Biochemist: What is the target, and where does the binder sit?

Structural biologist: It is a DUF1292 domain-containing protein from Bacillota. The site is mostly helical, with an acidic stretch beside exposed hydrophobic side chains and a loop. All structures and outcomes here are computed by structure prediction, not measured.

Biochemist: The target sequence is: MQRQYLKSKTVKVESENIQLVYHLFFSNTYYSIECFKEGYDRQEPDNYSLVEDFTDDEGEAEDFLYQLVKGKVFPIHIKDMVDDYLTMNV

The starting 91-residue minibinder is: MSEEDKEIAKELYNELRNILKEIAKMSPEEVYKKLFKILDKYKEKADEALKEIIERLQRMIKKSIESGDVSPEALISLIRWFMDRIEFLLR

Folding the sequences together gives this model.
């Protein structure tokens, strides 16, 4: 079985009949995270969130993705959790 | 973090854990009301880092209420996220 090394990783989870999609990707030396409700209008801010360039560390990016997936975090909370995650080492 | 803030953080952690123990018996509205009451109490006592954590949790709860994105799973996860953050500060 071949493990995919991270340049882009998508994980889907279900919460209350809503399919939540998390897309972690690497671009221009930084990782970014995208979260949305599958099948919903992405122009509606409650259904979609994108946080660009939040870390350059692969370990941090993968750990954060894991925590979002485990927590079934909704798009409305992504930015707050990124901010919280980034201030943990102050 | 001050020793006073460490005691406040331990108290808040226990309050959040108690909510988790009872959460299956509570409506989301009851949980939100209790959380705001607890967070307001400890926000007044807390300084700097702990106060920021409390204020962030309050903002996230407000967003859940305003959006209508309320699920028991997500609410449990949110509480656990902040319990983990508090525990990390205590290290």

Every mutation is in the binder. What does R56K+S67M do?

Structural biologist: Arg56 lies against target Asp80, Asp83 and Asp84, forming a salt bridge with the last, while Ser67 touches target Asp46 and Ile76. Predicted binding is sharply reduced, and the starting design remains our template, the best so far. No reliable pose emerges, so contacts cannot explain the loss.

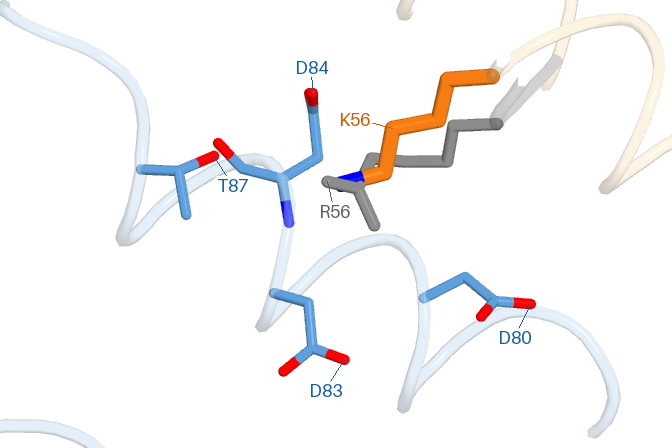
R56K near target Asp80, Asp83 and Asp84, with the old side chain gray, the new one orange and target residues blue. Throughout, dashed lines are the polar contacts of just the one model drawn; the description keeps to bonds found in a majority of the models.

Biochemist: And S64Q+L78P?

Structural biologist: Ser64 hydrogen-bonds to target His77, which Leu78 only grazes. The pair is predicted to impair binding, so the template stays. Gln64 trades that bond for contact with target Ile76. Pro78 rests on the histidine, but proline may distort binder helix 4.

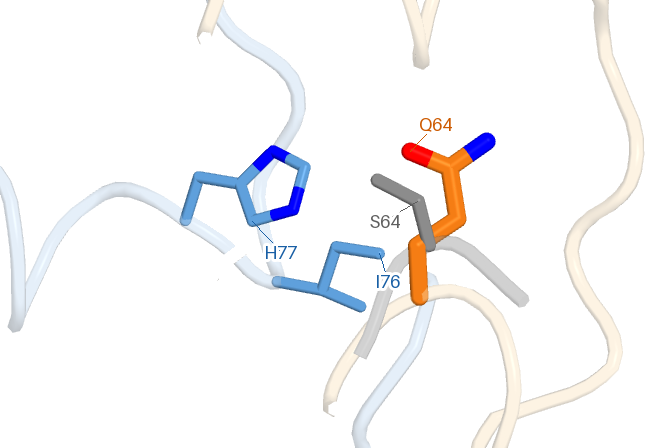
S64Q beside target Ile76 and His77.

Biochemist: What about S77F+W81Y?

Structural biologist: Ser77 touches target Gly71. Trp81 contacts target Phe64, Gln67 and Met81 and hydrogen-bonds to target Asp84. Predicted binding is improved, and this becomes the template. Phe77 spreads across target Gln67, Gly71, Val73 and Met81, while Tyr81 keeps the methionine contact and the aspartate bond. The phenyl ring probably buries surface that serine leaves open, though the two mutations share the credit.

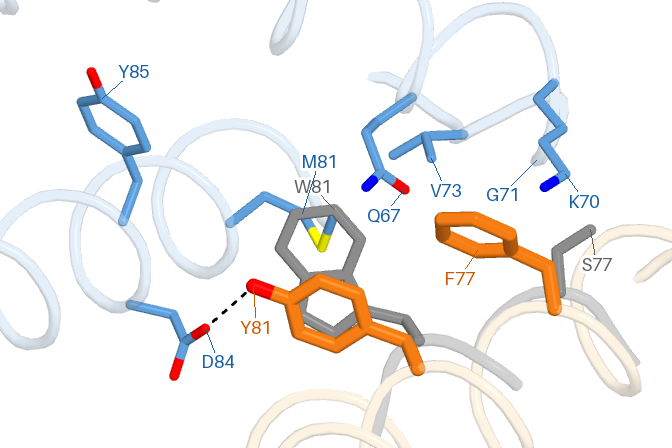
S77F+W81Y among target Gln67, Gly71, Val73, Met81 and Asp84.

Biochemist: How does S67R+R85K fare?

Structural biologist: Ser67 sits against target Ile76. Arg85 contacts target Met88 and forms a salt bridge with target Asp84. Predicted binding is greatly reduced, and we keep the template. Again there is no trustworthy pose. Both such variants enlarge binder position 67, hinting at crowding, but both also replace an arginine at the acidic stretch.

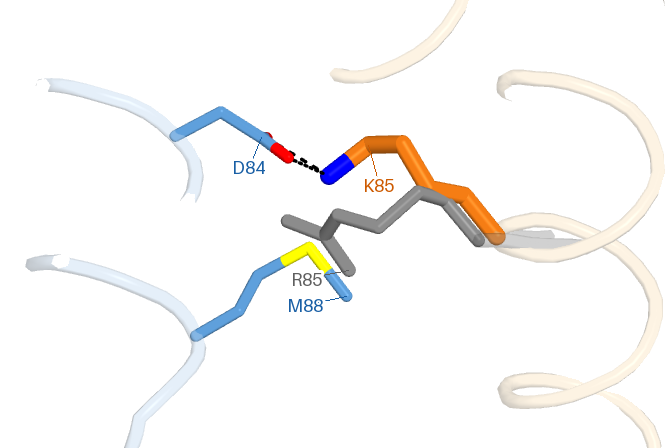
R85K with target Asp84 and Met88.

Biochemist: Take E52H+R85F.

Structural biologist: Glu52 brushes target Thr87, and Arg85 pairs with target Asp84 beside Met88. These mutations are predicted to impair binding and are dropped. His52 has no stable contact. Phe85 lies against target Asp84, Thr87 and Met88, but that packing probably cannot repay the lost salt bridge.

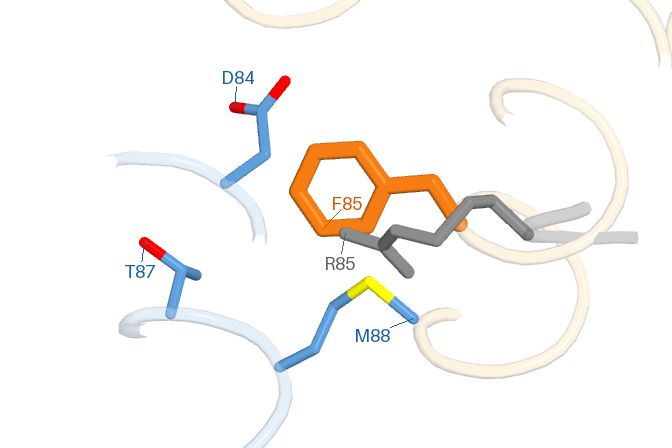
R85F against target Asp84, Thr87 and Met88.

Biochemist: What happens with E73L+F77Y?

Structural biologist: Glu73 forms a salt bridge with target Lys72 but sits near the like-charged target Glu16. Phe77 covers target Gln67, Gly71, Val73 and Met81. Predicted binding is reduced, so the template holds. Leu73 makes no lasting contact, and Tyr77 hydrogen-bonds to target Gln67 but leaves Val73. Lost packing at either position could be responsible.

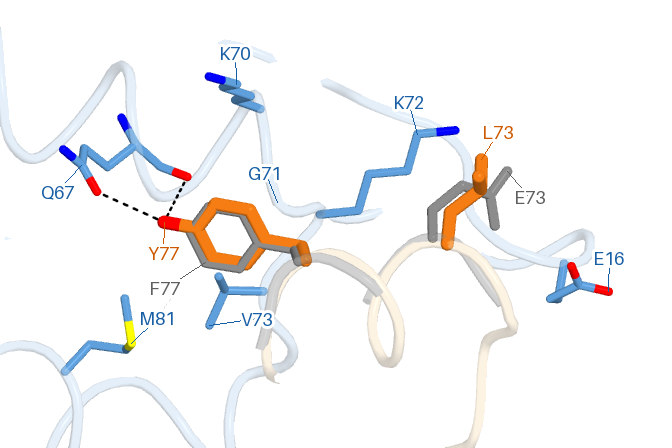
E73L+F77Y near target Glu16, Gln67, Lys72 and Val73.

Biochemist: And R59K+E73V?

Structural biologist: Arg59 forms a salt bridge with target Asp80, and Glu73 still lies between target Lys72 and Glu16. This variant is predicted to improve binding and takes over as template. Lys59 preserves its salt bridge. Val73 plausibly removes the repulsion from target Glu16 while, unlike leucine, staying against target Lys72, although the lysine swap may contribute too.

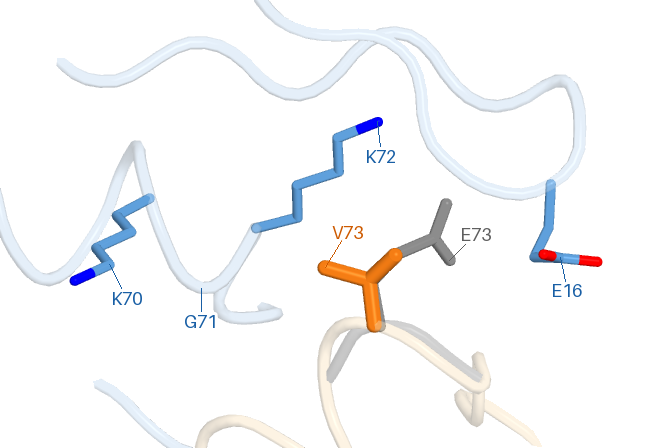
E73V beside target Glu16 and Lys72.

Biochemist: What of E52D+S64D?

Structural biologist: Glu52 has no persistent contact in this template, and Ser64 hydrogen-bonds to target His77. Predicted binding is reduced, and neither mutation is kept. Asp52 stays clear of the target and Asp64 retains the bond, so the contacts explain little. Extra negative charge may be unwelcome near this acidic surface.

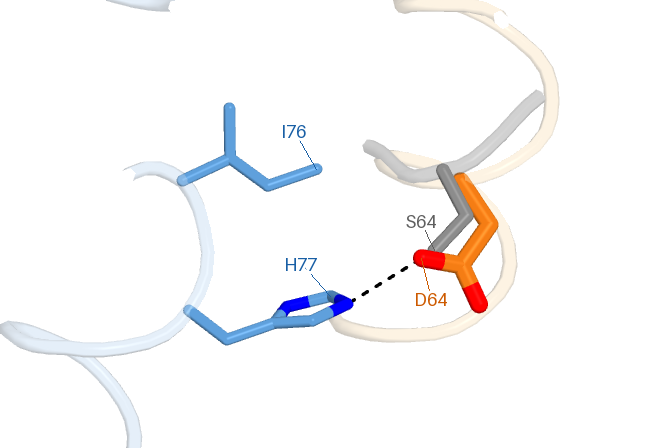
S64D near target Ile76 and His77.

Biochemist: How about A74S+R80E?

Structural biologist: Ala74 rests on target Phe74, while Arg80 has no regular partner on the target. Predicted binding is improved, giving a new template. Ser74 touches the same ring and Glu80 also lacks a partner, so the contacts leave this gain unexplained.

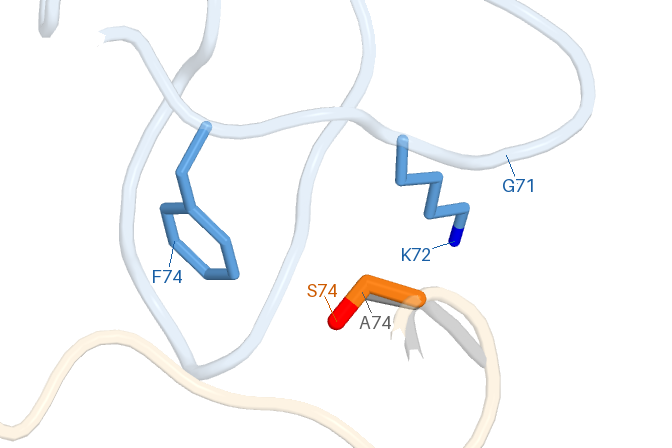
A74S next to target Gly71, Lys72 and Phe74.

Biochemist: What does F77Y+Y81H do?

Structural biologist: Phe77 covers the patch around target Val73, and Tyr81 lies against target Met81 and Asp84, hydrogen-bonding to the latter. The pair is predicted to impair binding, leaving the template as it is. Tyr77 keeps its neighbours and adds a bond to target Gln67. His81 retains the aspartate bond but packs only against the methionine. The smaller ring may seal less well, or burying the hydroxyl at 77 may be costly.

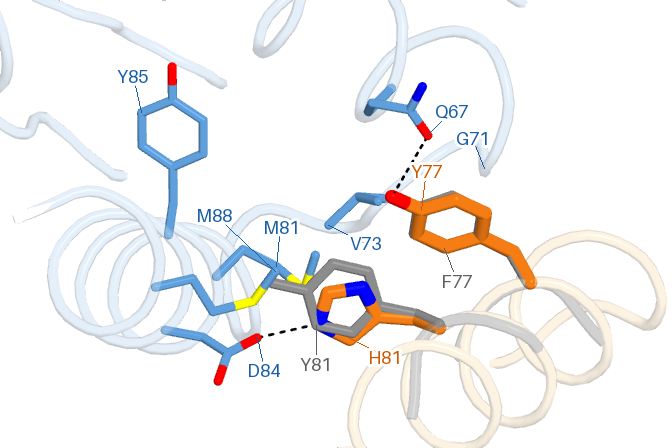
F77Y+Y81H with target Gln67, Val73, Met81 and Asp84.

Biochemist: And K59R+V73D?

Structural biologist: Lys59 pairs with target Asp80, and Val73 nestles against target Gly71 and Lys72. Predicted binding is reduced, so both are discarded. Arg59 hardly reaches the aspartate. Asp73 gains a salt bridge to the lysine but gives up the packing, and binder Ser74 loses contact with target Phe74. A close fit may matter more at this loop than a charge pair.

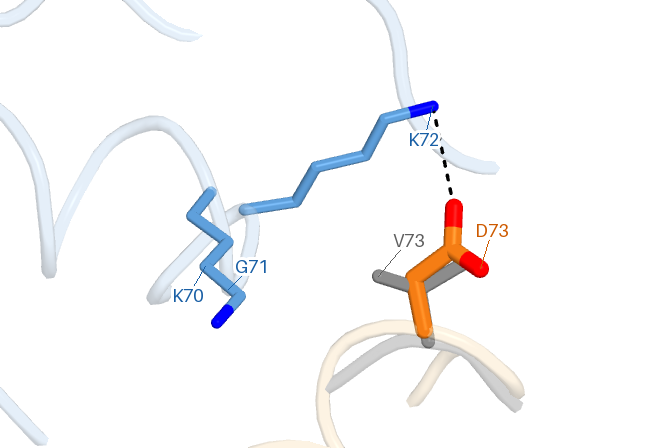
V73D by target Gly71 and Lys72.

Biochemist: What about R56N+S74Q?

Structural biologist: Arg56 contacts target Asp83 and forms a salt bridge with target Asp84, while Ser74 touches target Phe74. This combination is predicted to impair binding, and the template stands. Gln74 keeps the ring contact and hydrogen-bonds to target His77, but the short, neutral Asn56 scarcely reaches target Asp84. The missing salt bridge is the likelier cause.

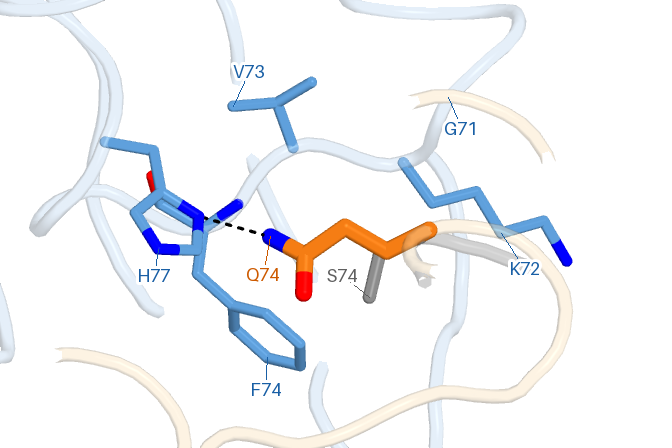
S74Q near target Phe74 and His77.

Biochemist: How does E52A+Y81E fare?

Structural biologist: Glu52 skims target Thr87. Tyr81 sits on target Met81 and hydrogen-bonds to target Asp84. Predicted binding is heavily reduced, and the template is retained. Ala52 has no firm contact, and Glu81 merely brushes target Gln67. Losing the ring and its bond while putting an acid near an aspartate probably accounts for most of the drop.

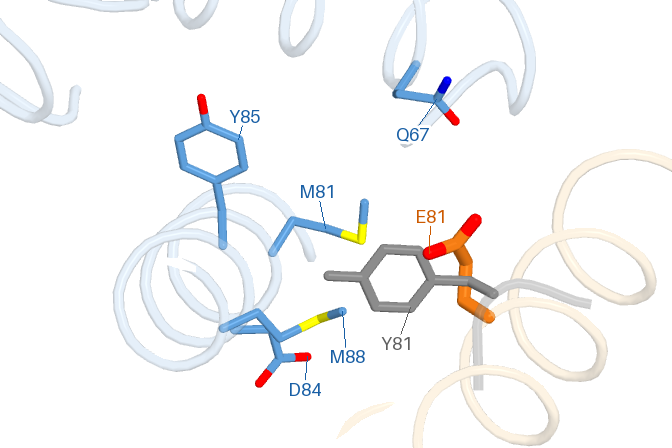
Y81E near target Gln67, Met81 and Asp84.

Biochemist: And S74Q+L78F?

Structural biologist: Ser74 rests on target Phe74, and Leu78 only just reaches target His77. Predicted binding is improved, and the variant becomes the template. Gln74 lies against that phenylalanine and hydrogen-bonds to its backbone, with a further main-chain bond to target Gly71. Phe78 contacts target Val73 and His77. A tighter grip on the loop seems to outweigh binder helix 3 losing its contacts with target Ile76 and a backbone bond to the histidine. S74Q also appears in a losing variant, so its effect may depend on the accompanying mutation.

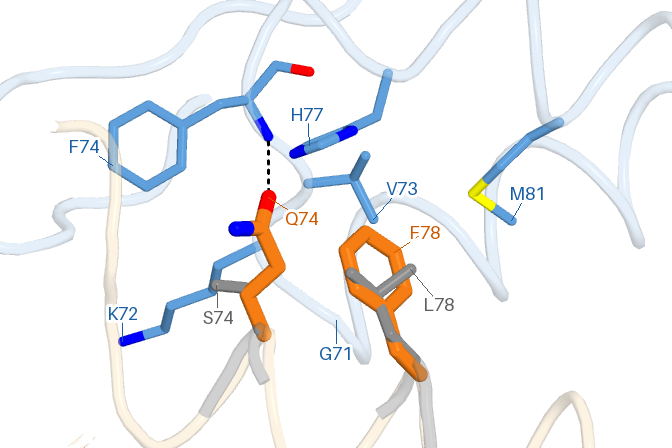
S74Q+L78F against target Gly71, Val73, Phe74 and His77.

Biochemist: What happens with F77Y+F78Q?

Structural biologist: Phe77 now spans target Gln67, Lys70, Gly71, Val73 and Met81, and Phe78 covers target Val73 and His77. The change is predicted to impair binding severely, so both phenylalanines stay. Tyr77 bonds to target Gln67 but leaves Lys70, Gln78 makes only glancing contact with the histidine, and binder Gln74 loses its bond to the backbone of target Phe74. Polar groups seem poorly suited to this patch. All three variants with Tyr77 fare worse, though each carries another mutation.

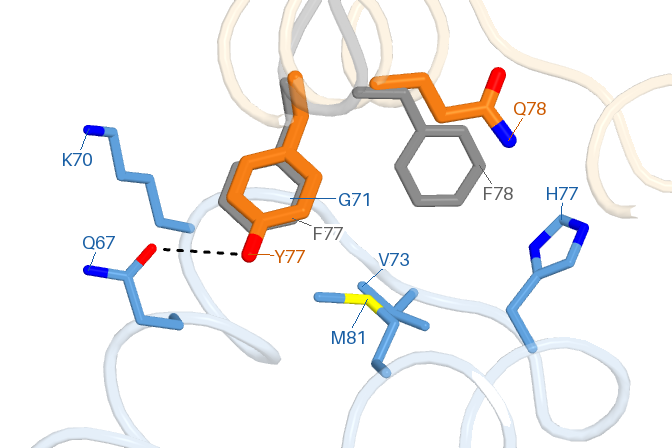
F77Y+F78Q among target Gln67, Lys70, Val73 and His77.

Biochemist: And N14A+I38V?

Structural biologist: Asn14 in binder helix 1 and Ile38 in helix 2 make no sustained contact with the target. Predicted binding is essentially unchanged, and we keep the template. Neither replacement engages the target, as expected away from the interface.

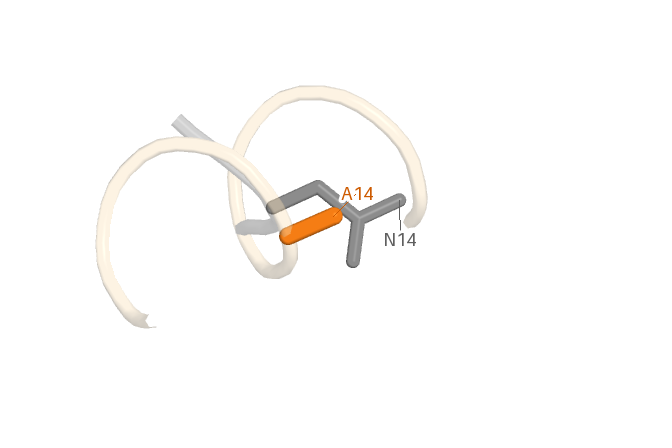
N14A, with no target residue close enough to draw.

Biochemist: Which design is best overall?

Structural biologist: The template reached with S74Q+L78F. Relative to the start it carries R59K+E73V+A74Q+S77F+L78F+R80E+W81Y. Its predicted binding is greatly improved, and its interface is modelled with confidence.

Its sequence is: MSEEDKEIAKELYNELRNILKEIAKMSPEEVYKKLFKILDKYKEKADEALKEIIERLQKMIKKSIESGDVSPVQLIFFIEYFMDRIEFLLR

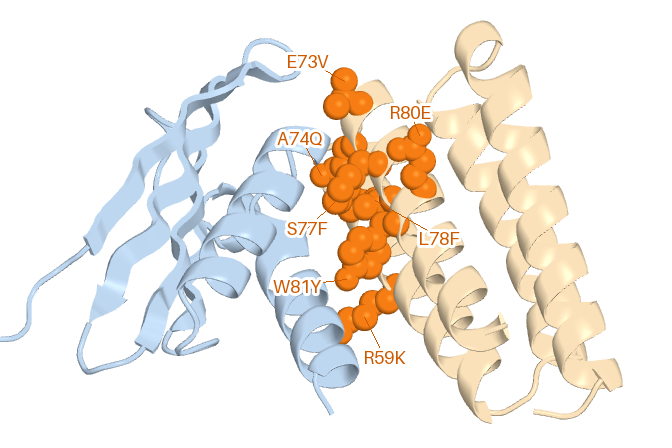
The final complex, with the target pale blue, the binder pale orange and side chains that differ from the start as orange spheres.

Biochemist: So what does this target want from a binder?

Structural biologist: The predictions favor positive charge along the acidic stretch: binder Arg56 and Arg85 at target Asp84, and binder Lys59 and Lys63 at target Asp80. Beside these they favor hydrophobic cover, with binder Met60, Phe77 and Phe78 over the patch formed by target Val73, His77 and Met81. Binder Tyr81 links the two regions, packing on that methionine and hydrogen-bonding to target Asp84.

At the target loop, the preference is for a compact, uncharged valine at binder position 73 and, alongside Phe78, a glutamine at 74 that bonds to the backbone. Binder Ser64 holds target His77, and binder Asp69 pairs with target Lys37.

The predictions argue against replacing the two arginines, enlarging Ser67, putting acids at binder positions 64, 73 or 81, making 77 or 78 polar, or placing proline in helix 4. Since the mutations all come in pairs, each single-position preference remains an inference.